Q: A target phenylalanine sits in the site, touched by side chains from two binder helices. What are the proteins around it?

The target, a flavin reductase family protein from a Phycisphaerales bacterium: MTTNDSLAAALALIPSGCSIITAGDGKTGTGMLASWVQQASFDPPHVTVSVKDGRPIQAIIAESGRFVLNLLGEDPGAMFKHFGAGFGPGEPAFDGVDISENEWGVELGAAAGSLSCEVRSTVQAADHVVYVAEVCSTKADGGQKPYVHIRKSGLSY

The starting minibinder: VSLEEERDELYEEAEEIVERLAKEYGLKSKDAKELRKIAENFIQNIFDVGPEDIEEFLEIILKQ

Here is the predicted structure of the unmutated complex.
Amino acid sequence: MTTNDSLAAALALIPSGCSIITAGDGKTGTGMLASWVQQASFDPPHVTVSVKDGRPIQAIIAESGRFVLNLLGEDPGAMFKHFGAGFGPGEPAFDGVDISENEWGVELGAAAGSLSCEVRSTVQAADHVVYVAEVCSTKADGGQKPYVHIRKSGLSY
Amino acid sequence: VSLEEERDELYEEAEEIVERLAKEYGLKSKDAKELRKIAENFIQNIFDVGPEDIEEFLEIILKQ
């Protein structure tokens, strides 16, 4: 029923941020770009994040039940470059990256802030797993604007 | 036009963008291949991107 132009135009009205989702520790963990993040509840705070099937991070999250969302701000280029091509299973993901670790995993120094999360449930949404996760710890640089992706389709903003 | 066909066209446009940027920035073969992989992952991981979006993301990377 819906044309591909109509579908693409409609979906483009959903703005997104950009984050790096990380899991595991700095030696054996991994990270990847994730832009499909949404707040899901306030008390206690929950978020959702969708991860495409077949990504190495999924096995780590399944074992630990934990991940960190590293929210990108005004200067995302280094993180786009480092995580943009993706990492395979067992491939070191944090070499040359400014990181710290907490009980939930890896926090990226380049992020504008972070949400350290525990998975409460998962939903399969066709070709993605949606993690429903409680936010257990946060950091934020209140002076940074979030990175926002809006499709450039000739529309003026 | 199906969503799959739209994505195939976007991958082709992304390849052209990568070739142009690789030439503009003087990238060697290895770096150009990495940039192509990044562009393909942007298509798969960032919601609803078009050719101008891909070029913008890659230039953000290249201007580091």
């Amino acid at each position: 029923m819906t044309t591909n132009d109509s579908l693409a135009a409609a979906l483009a009205l959903i703005p997104s941020g950009c984050s790096i989702i990380t899991a595991g520790d700095g030696k054996t963990g991994t990270g990847m770009l994730a832009s499909w993040v949404q707040q899901a509840s306030f008390d206690p705070p929950h978020v959702t994040v969708s991860v495409k099937d077949g990504r190495p991070i999924q096995a780590i999250i399944a074992e630990s039940g934990r991940f960190v969302l590293n929210l990108l701000g005004e200067d995302p280029g280094a993180m786009f470059k480092h995580f943009g091509a993706g990492f395979g299973p067992g491939e070191p993901a944090f070499d040359g990256v400014d990181i710290s670790e907490n009980e939930w995993g890896v926090e990226l120094g380049a992020a504008a802030g972070s949400l350290s999360c525990e998975v409460r449930s998962t939903v399969q949404a066709a070709d993605h797993v949606v993690y429903v996760a409680e936010v257990c710890s946060t950091k934020a640089d209140g002076g940074q604007k979030p990175y926002v992706h809006i499709r450039k389709s000739g529309l003026s903003y | 036009v199906s969503l799959e066909e739209e994505r195939d066209e976007l991958y082709e446009e992304a390849e052209e963008i990568v070739e142009r940027l690789a030439k503009e920035y003087g990238l060697k073969s290895k770096d150009a291949k990495e940039l192509r992989k990044i562009a393909e992952n942007f298509i798969q991981n960032i919601f609803d991107v078009g050719p101008e979006d891909i070029e913008e993301f890659l230039e953000i990377i290249l201007k580091q």

A: That residue is target F80, against which binder F42, F57, I60 and I61 rest. All structures and binding changes here come from computation, not experiment. Each trial alters the reference, the best binder so far, and the partners named for a mutated residue belong to the target.

Q: Trial 1 is D48→N + E56→D + I61→V. Loop residue D48 forms a salt bridge with R151; in helix 3, E56 pairs with K152 and I61 touches F80 and K81. What happens?

A: Predicted affinity is much higher, and this becomes the reference. N48 hydrogen-bonds to R151 and the L11 backbone, and its own backbone bonds to H149. D56 and V61 keep their predecessors' partners. The amide's new bonds may explain the gain, but its share is not isolated.

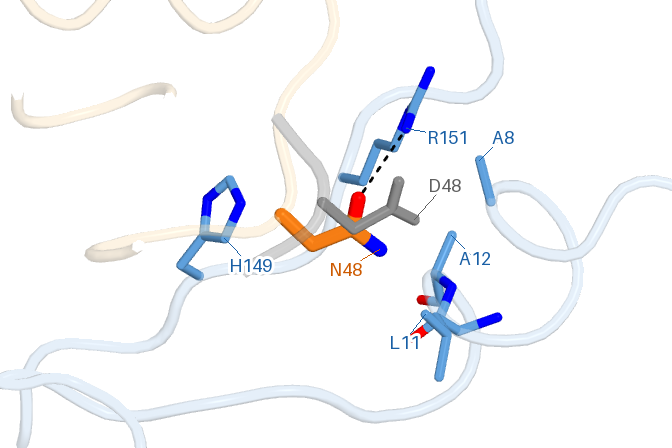
Binder D48→N near target L11, H149 and R151, with the old side chain gray, the new one orange and target residues blue. Throughout, dashed lines are the polar contacts of just the one model drawn; the discussion ignores those that don't recur across predictions.

Q: Trial 2 is E6→Y + Q44→D + N45→D. E6, in helix 1, now pairs with R151. In helix 2, Q44 grazes R55, while N45 touches K52 and hydrogen-bonds to R55.

A: The modelled interaction gets far weaker. Both aspartates form salt bridges with R55, D44 also with K52, and Y6 hydrogen-bonds to R151. However, the E6 salt bridge is gone, and binder F42 leaves target L33 and F80. These losses may outweigh the gains, though no single mutation can be blamed.

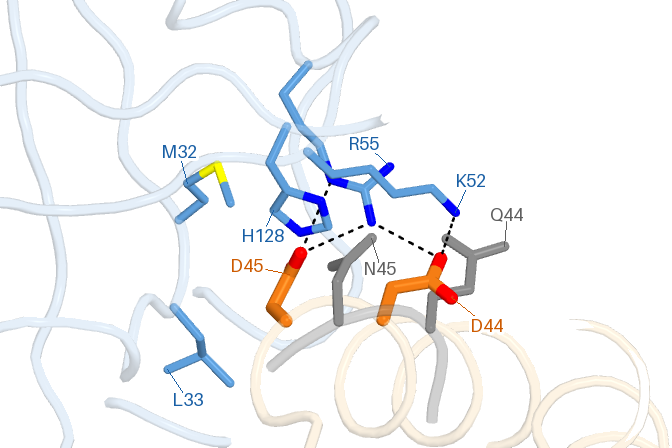
Binder N45→D and Q44→D near target M32, K52 and R55.

Q: Trial 3 is I46→F. This helix 2 isoleucine lies against L33, its backbone bonded to S35.

A: It is predicted to impair binding. F46 reaches C18, S35, F80, Y147 and H149, but binder F42 loses L33 and F80. In this setting, the ring seems to win contacts at a neighbor's expense.

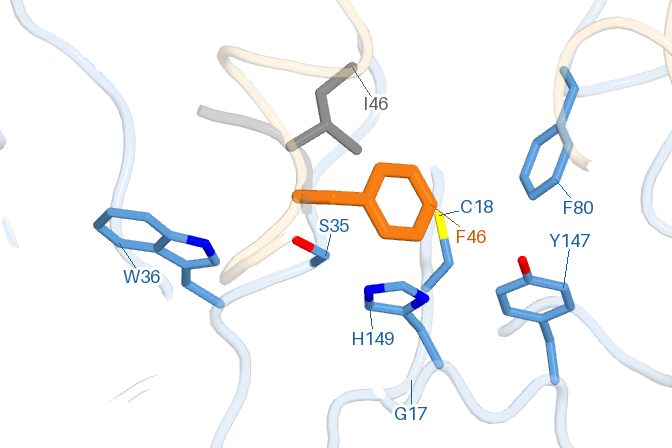
Binder I46→F among target C18, S35, F80, Y147 and H149.

Q: What about trial 4, V49→L, in the loop where valine only brushes H149 and R151?

A: Predicted affinity is lower. Leucine makes no closer contact, and nearby binder residues shift: I46 loses its backbone bond to S35 and F47 leaves C18, while N45 gains a backbone bond to S35. The contacts give no clear cause.

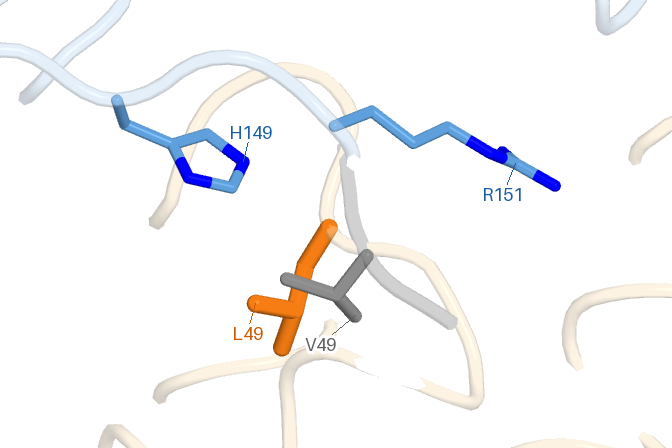
Binder V49→L beside target H149 and R151.

Q: Trial 5 changes helix 2 with N41→H + F42→I + Q44→F. N41 hydrogen-bonds to the G84 backbone, F42 rests on L33 and F80, and Q44 skims R55.

A: The set is predicted to be very harmful, and the binder's placement is too uncertain to read contacts from. Losing the amide or the F42 ring could matter, as could the added bulk at 44.

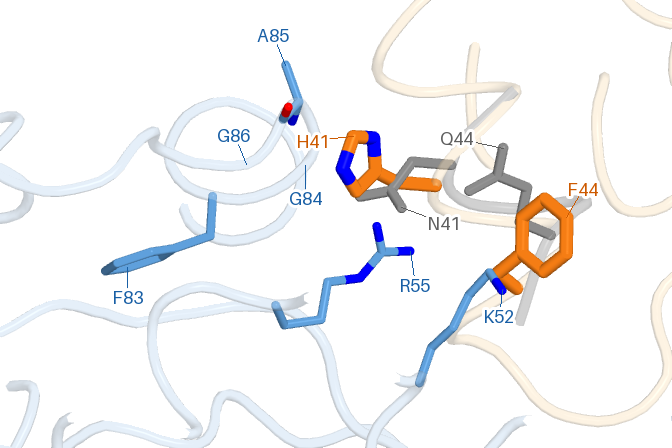
Binder N41→H and Q44→F near target K52, R55, G84 and A85.

Q: Trial 6 takes E6→Y alone, replacing the glutamate paired with R151.

A: The modelled interaction weakens. Y6 lies against N4 and A8, which apparently fails to repay the lost salt bridge.

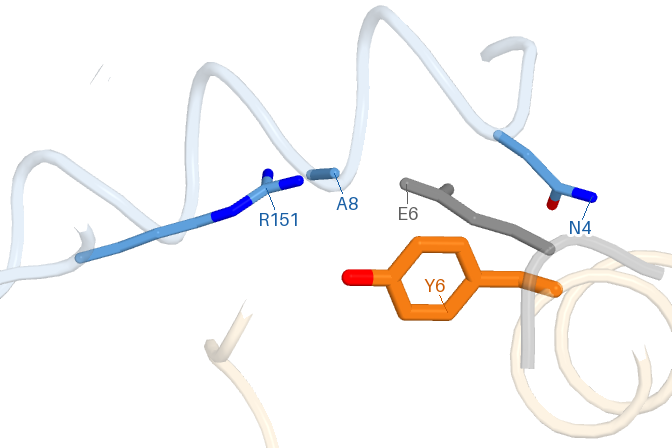
Binder E6→Y near target N4, A8 and R151.

Q: Trial 7 is Q44→D + I46→F, at the glutamine grazing R55 and the isoleucine on L33 and S35.

A: Together they are predicted to be harmful. D44 forms salt bridges with K52 and R55, and F46 meets C18, S35 and H149. Binder F42 again loses L33 and F80, and the new charge pairs do not appear to compensate.

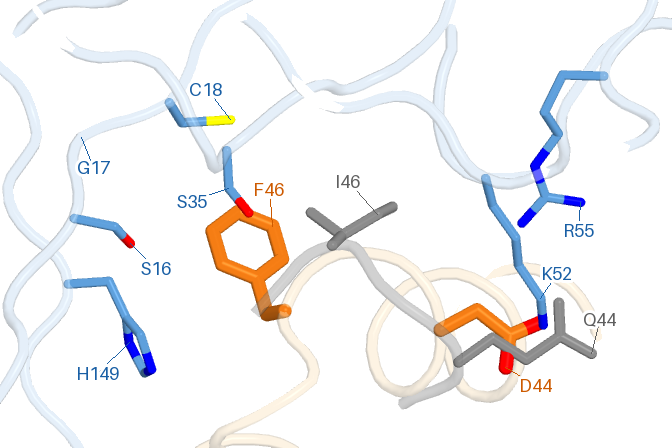
Binder I46→F and Q44→D with target C18, K52, R55 and H149.

Q: Trial 8 alters both ends with L3→I + Q64→L. L3 touches L7 and A8; Q64 lies along G77, A78 and K81 and hydrogen-bonds to the A78 backbone.

A: Predicted affinity is far lower. I3 keeps only L7, L64 keeps its neighbors without the hydrogen bond, and binder F42 slips off F80. A polar anchor at the tail may be valuable, but the effects cannot be separated.

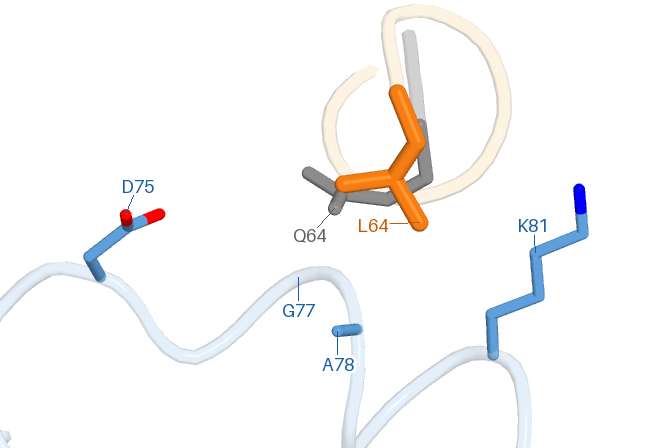
Binder Q64→L beside target G77, A78 and K81.

Q: Trial 9 combines E6→Y + I46→F, where E6 pairs with R151 and I46 contacts L33 and S35.

A: The pair is predicted to impair binding, as each does alone. Y6 touches N4 and hydrogen-bonds to R151, while F46 reaches C18, S35, Y147 and H149. The salt bridge and binder F42's packing both disappear, plausibly repeating the earlier costs.

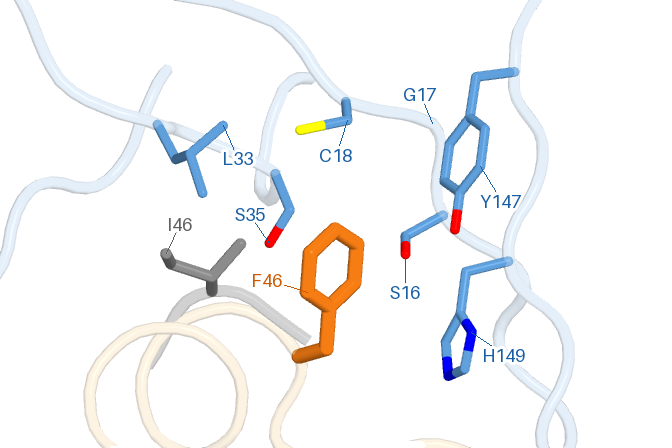
Binder I46→F near target C18, L33, S35, Y147 and H149.

Q: Trial 10 is F47→G + I60→L. In the loop, F47 contacts C18, S35, F80, Y147 and H149; in helix 3, I60 touches F80.

A: The modelled interaction gets stronger, and both mutations enter the reference. G47 makes only glancing contact, but L60 adds P76. The binder backbone finds new partners, bonding to S35 at N45 and to W36 at I46. Glycine may let this segment settle better, although the leucine could also account for the gain.

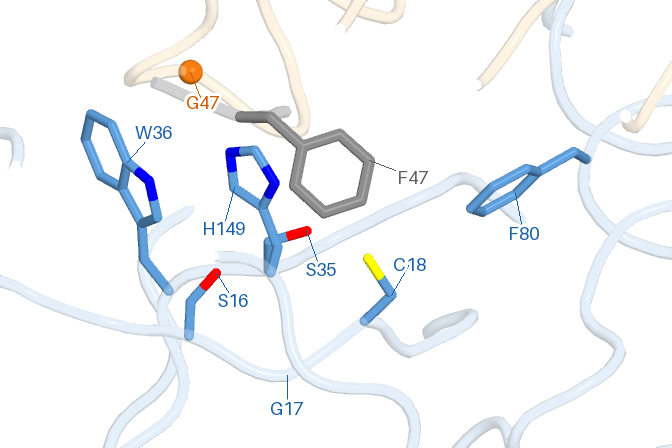
Binder F47→G near target C18, S35, W36, F80 and H149.

Q: Trial 11 is K37→H + N41→H in helix 2. K37 rests on A85, and N41 hydrogen-bonds to the backbone of G84 and A85.

A: Predicted affinity is lower. H37 scarcely reaches the target, and H41 touches G84 and A85 without bonding to them. This stretch of backbone probably suits a compact amide better than a ring, though both mutations may contribute.

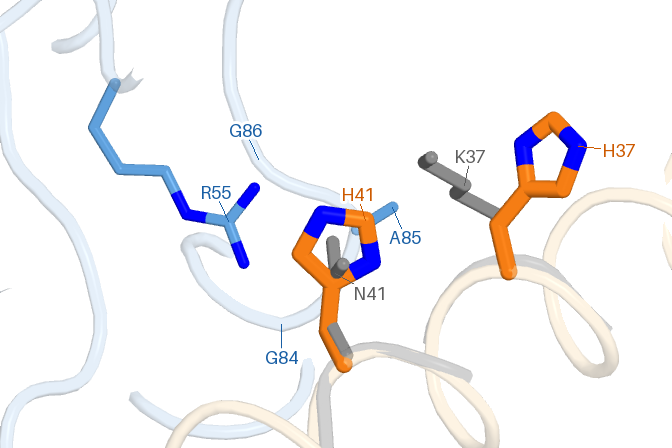
Binder N41→H and K37→H beside target G84, A85 and G86.

Q: Trial 12 is V49→Q + Q64→V. V49 now touches H149, and Q64 still lies along G77, A78 and K81, bonded to the A78 backbone.

A: This is predicted to impair binding severely, and no reliable arrangement emerges. Valine cannot make the glutamine's side-chain hydrogen bonds, and position 49 turns polar; either might be responsible.

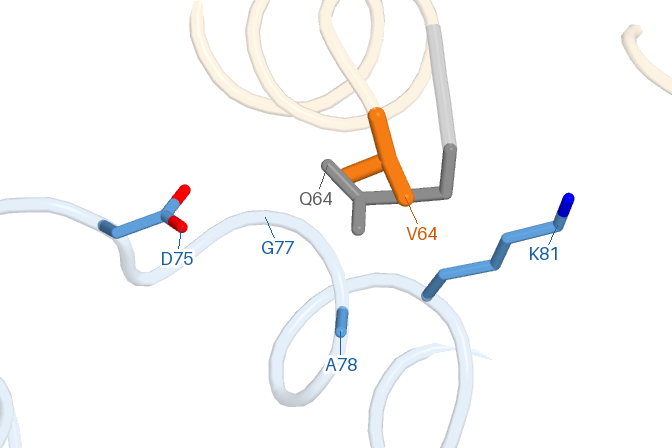
Binder Q64→V near target G77, A78 and K81.

Q: Trial 13 rewrites the loop with G47→H + N48→D + V49→S. G47 brushes W36 and H149. N48 bonds to H149 and the backbone of L11 and I14 and touches R151, while V49 contacts H149.

A: The modelled interaction is much weaker, with the docking left in doubt. Aspartate lacks the amide's hydrogen-bond donor, but added bulk at 47 or polarity at 49 could matter as much.

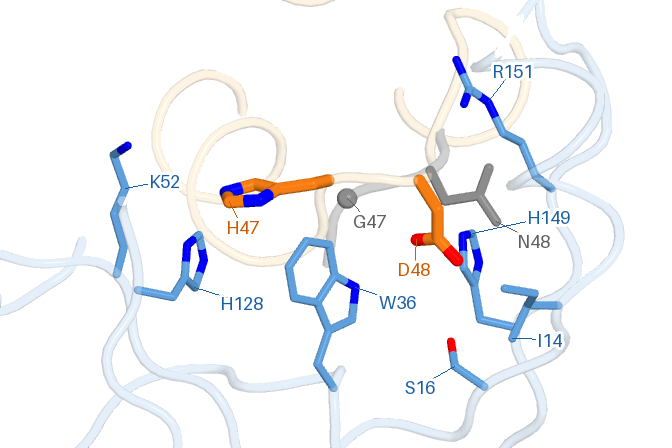
Binder N48→D and G47→H near target I14, W36, H149 and R151.

Q: Trial 14 is V1→Y + V49→D. V1 has no lasting partner, and V49 sits against H149.

A: Predicted affinity is again far lower, without a trustworthy model of the complex. Every polar replacement at 49 has accompanied a large predicted loss, suggesting a nonpolar preference, though each comes with other mutations.

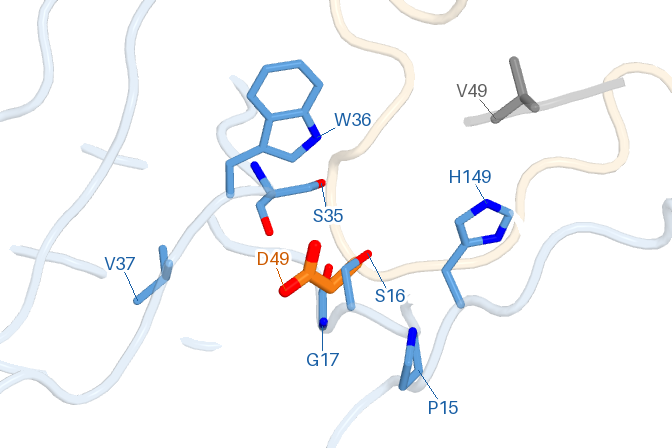
Binder V49→D, laid onto the earlier design's pose, near target S35, W36 and H149.

Q: Trial 15 is N45→D alone. N45 touches L33, hydrogen-bonds to R55 and makes a backbone bond with S35.

A: It is predicted to improve binding and joins the reference. D45 keeps L33 and S35, adds M32 and forms a salt bridge with R55, while binder I46 gains F80. A negative charge facing arginine is the likely benefit. Trial 2 includes the same mutation, but with companions and an earlier reference, so context appears to matter.

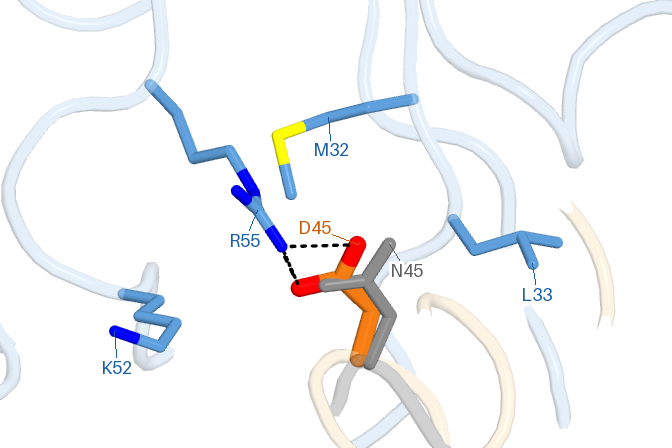
Binder N45→D with target M32, L33, K52 and R55.

Q: Trial 16 is Q44→D + I46→F + V49→L. Q44 now touches K52 and hydrogen-bonds to R55. I46 contacts L33, F80 and H149, its backbone bonded to W36, and V49 grazes H149 and R151.

A: The combination is predicted to be harmless but brings no gain, so the reference stays. D44 pairs with R55, F46 reaches C18, S35, F80 and H149, and L49 touches H149. Binder D45 loses its backbone bond to S35, but F42 keeps its contacts this time. Removing the F47 ring may have left room for one at 46.

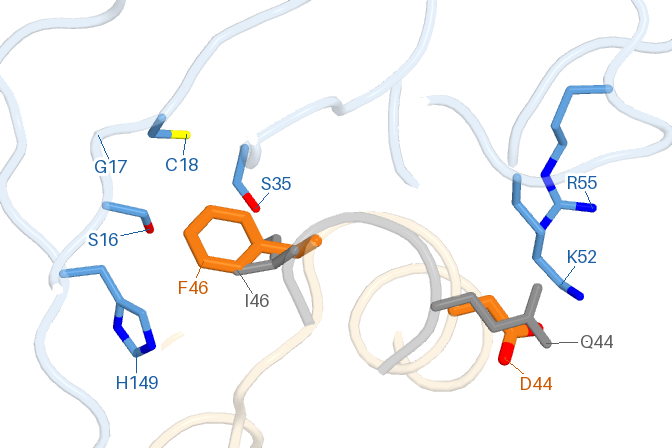
Binder I46→F and Q44→D near target C18, S35, K52, R55 and H149.

Q: Trial 17 is D56→E, at the aspartate paired with K152.

A: Predicted affinity is essentially unchanged, and D56 is retained. Glutamate makes the same salt bridge, so either length seems to serve.

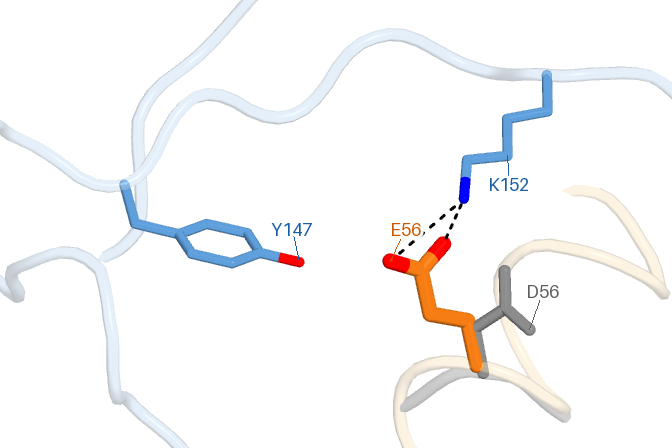
Binder D56→E near target Y147 and K152.

Q: Trial 18 is E6→Y + Q44→D. E6 now only skims A8, while Q44 touches K52 and hydrogen-bonds to R55.

A: The modelled interaction stays about the same, and neither mutation is kept. Y6 hydrogen-bonds to R151, and D44 pairs with K52 and R55. E6 has no salt bridge to lose here, which may explain why replacing it is tolerated.

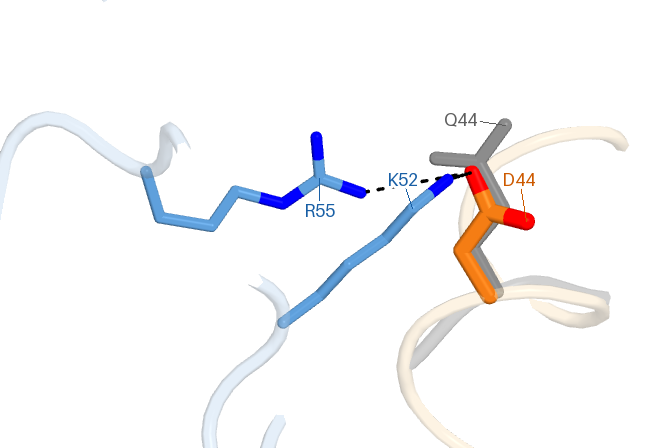
Binder Q44→D beside target K52 and R55.

Q: Which design comes out best?

A: The trial 15 design, carrying N45→D + F47→G + D48→N + E56→D + I60→L + I61→V. Its interface is confidently modelled, and its predicted affinity is far higher than at the start.

Its sequence: VSLEEERDELYEEAEEIVERLAKEYGLKSKDAKELRKIAENFIQDIGNVGPEDIEDFLELVLKQ

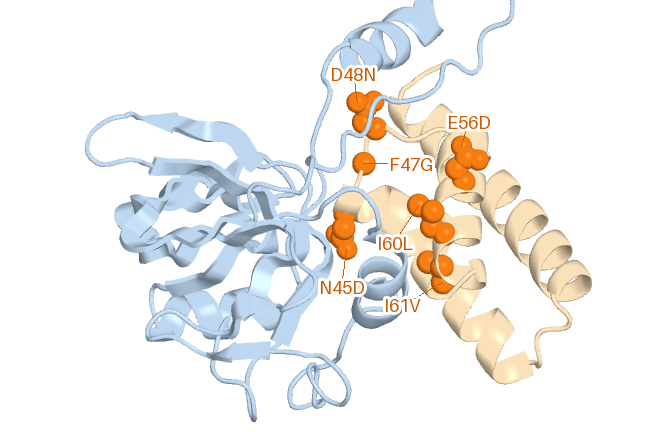
The final complex, with the target pale blue, the binder pale orange and side chains that differ from the start as orange spheres.

Q: What does this target want from a binder?

A: The predictions favor nonpolar side chains around target F80, supplied by binder F42, I46, F57, L60 and V61. They favor aspartate at binder 45 facing target R55, and either acid at 56 facing target K152. Amides at binder 41, 48 and 64 bond to the target's backbone, and glycine at 47 with valine at 49 appears to suit the loop. Of these, only positions 45, 46, 49 and 56 are varied alone, so the other preferences are less certain.

The predictions argue against polar residues at binder 49, replacing those amides, and bulk that pulls binder F42 off target L33 and F80. An extra acid at 44 brings no predicted gain in any combination tried, despite its salt bridges.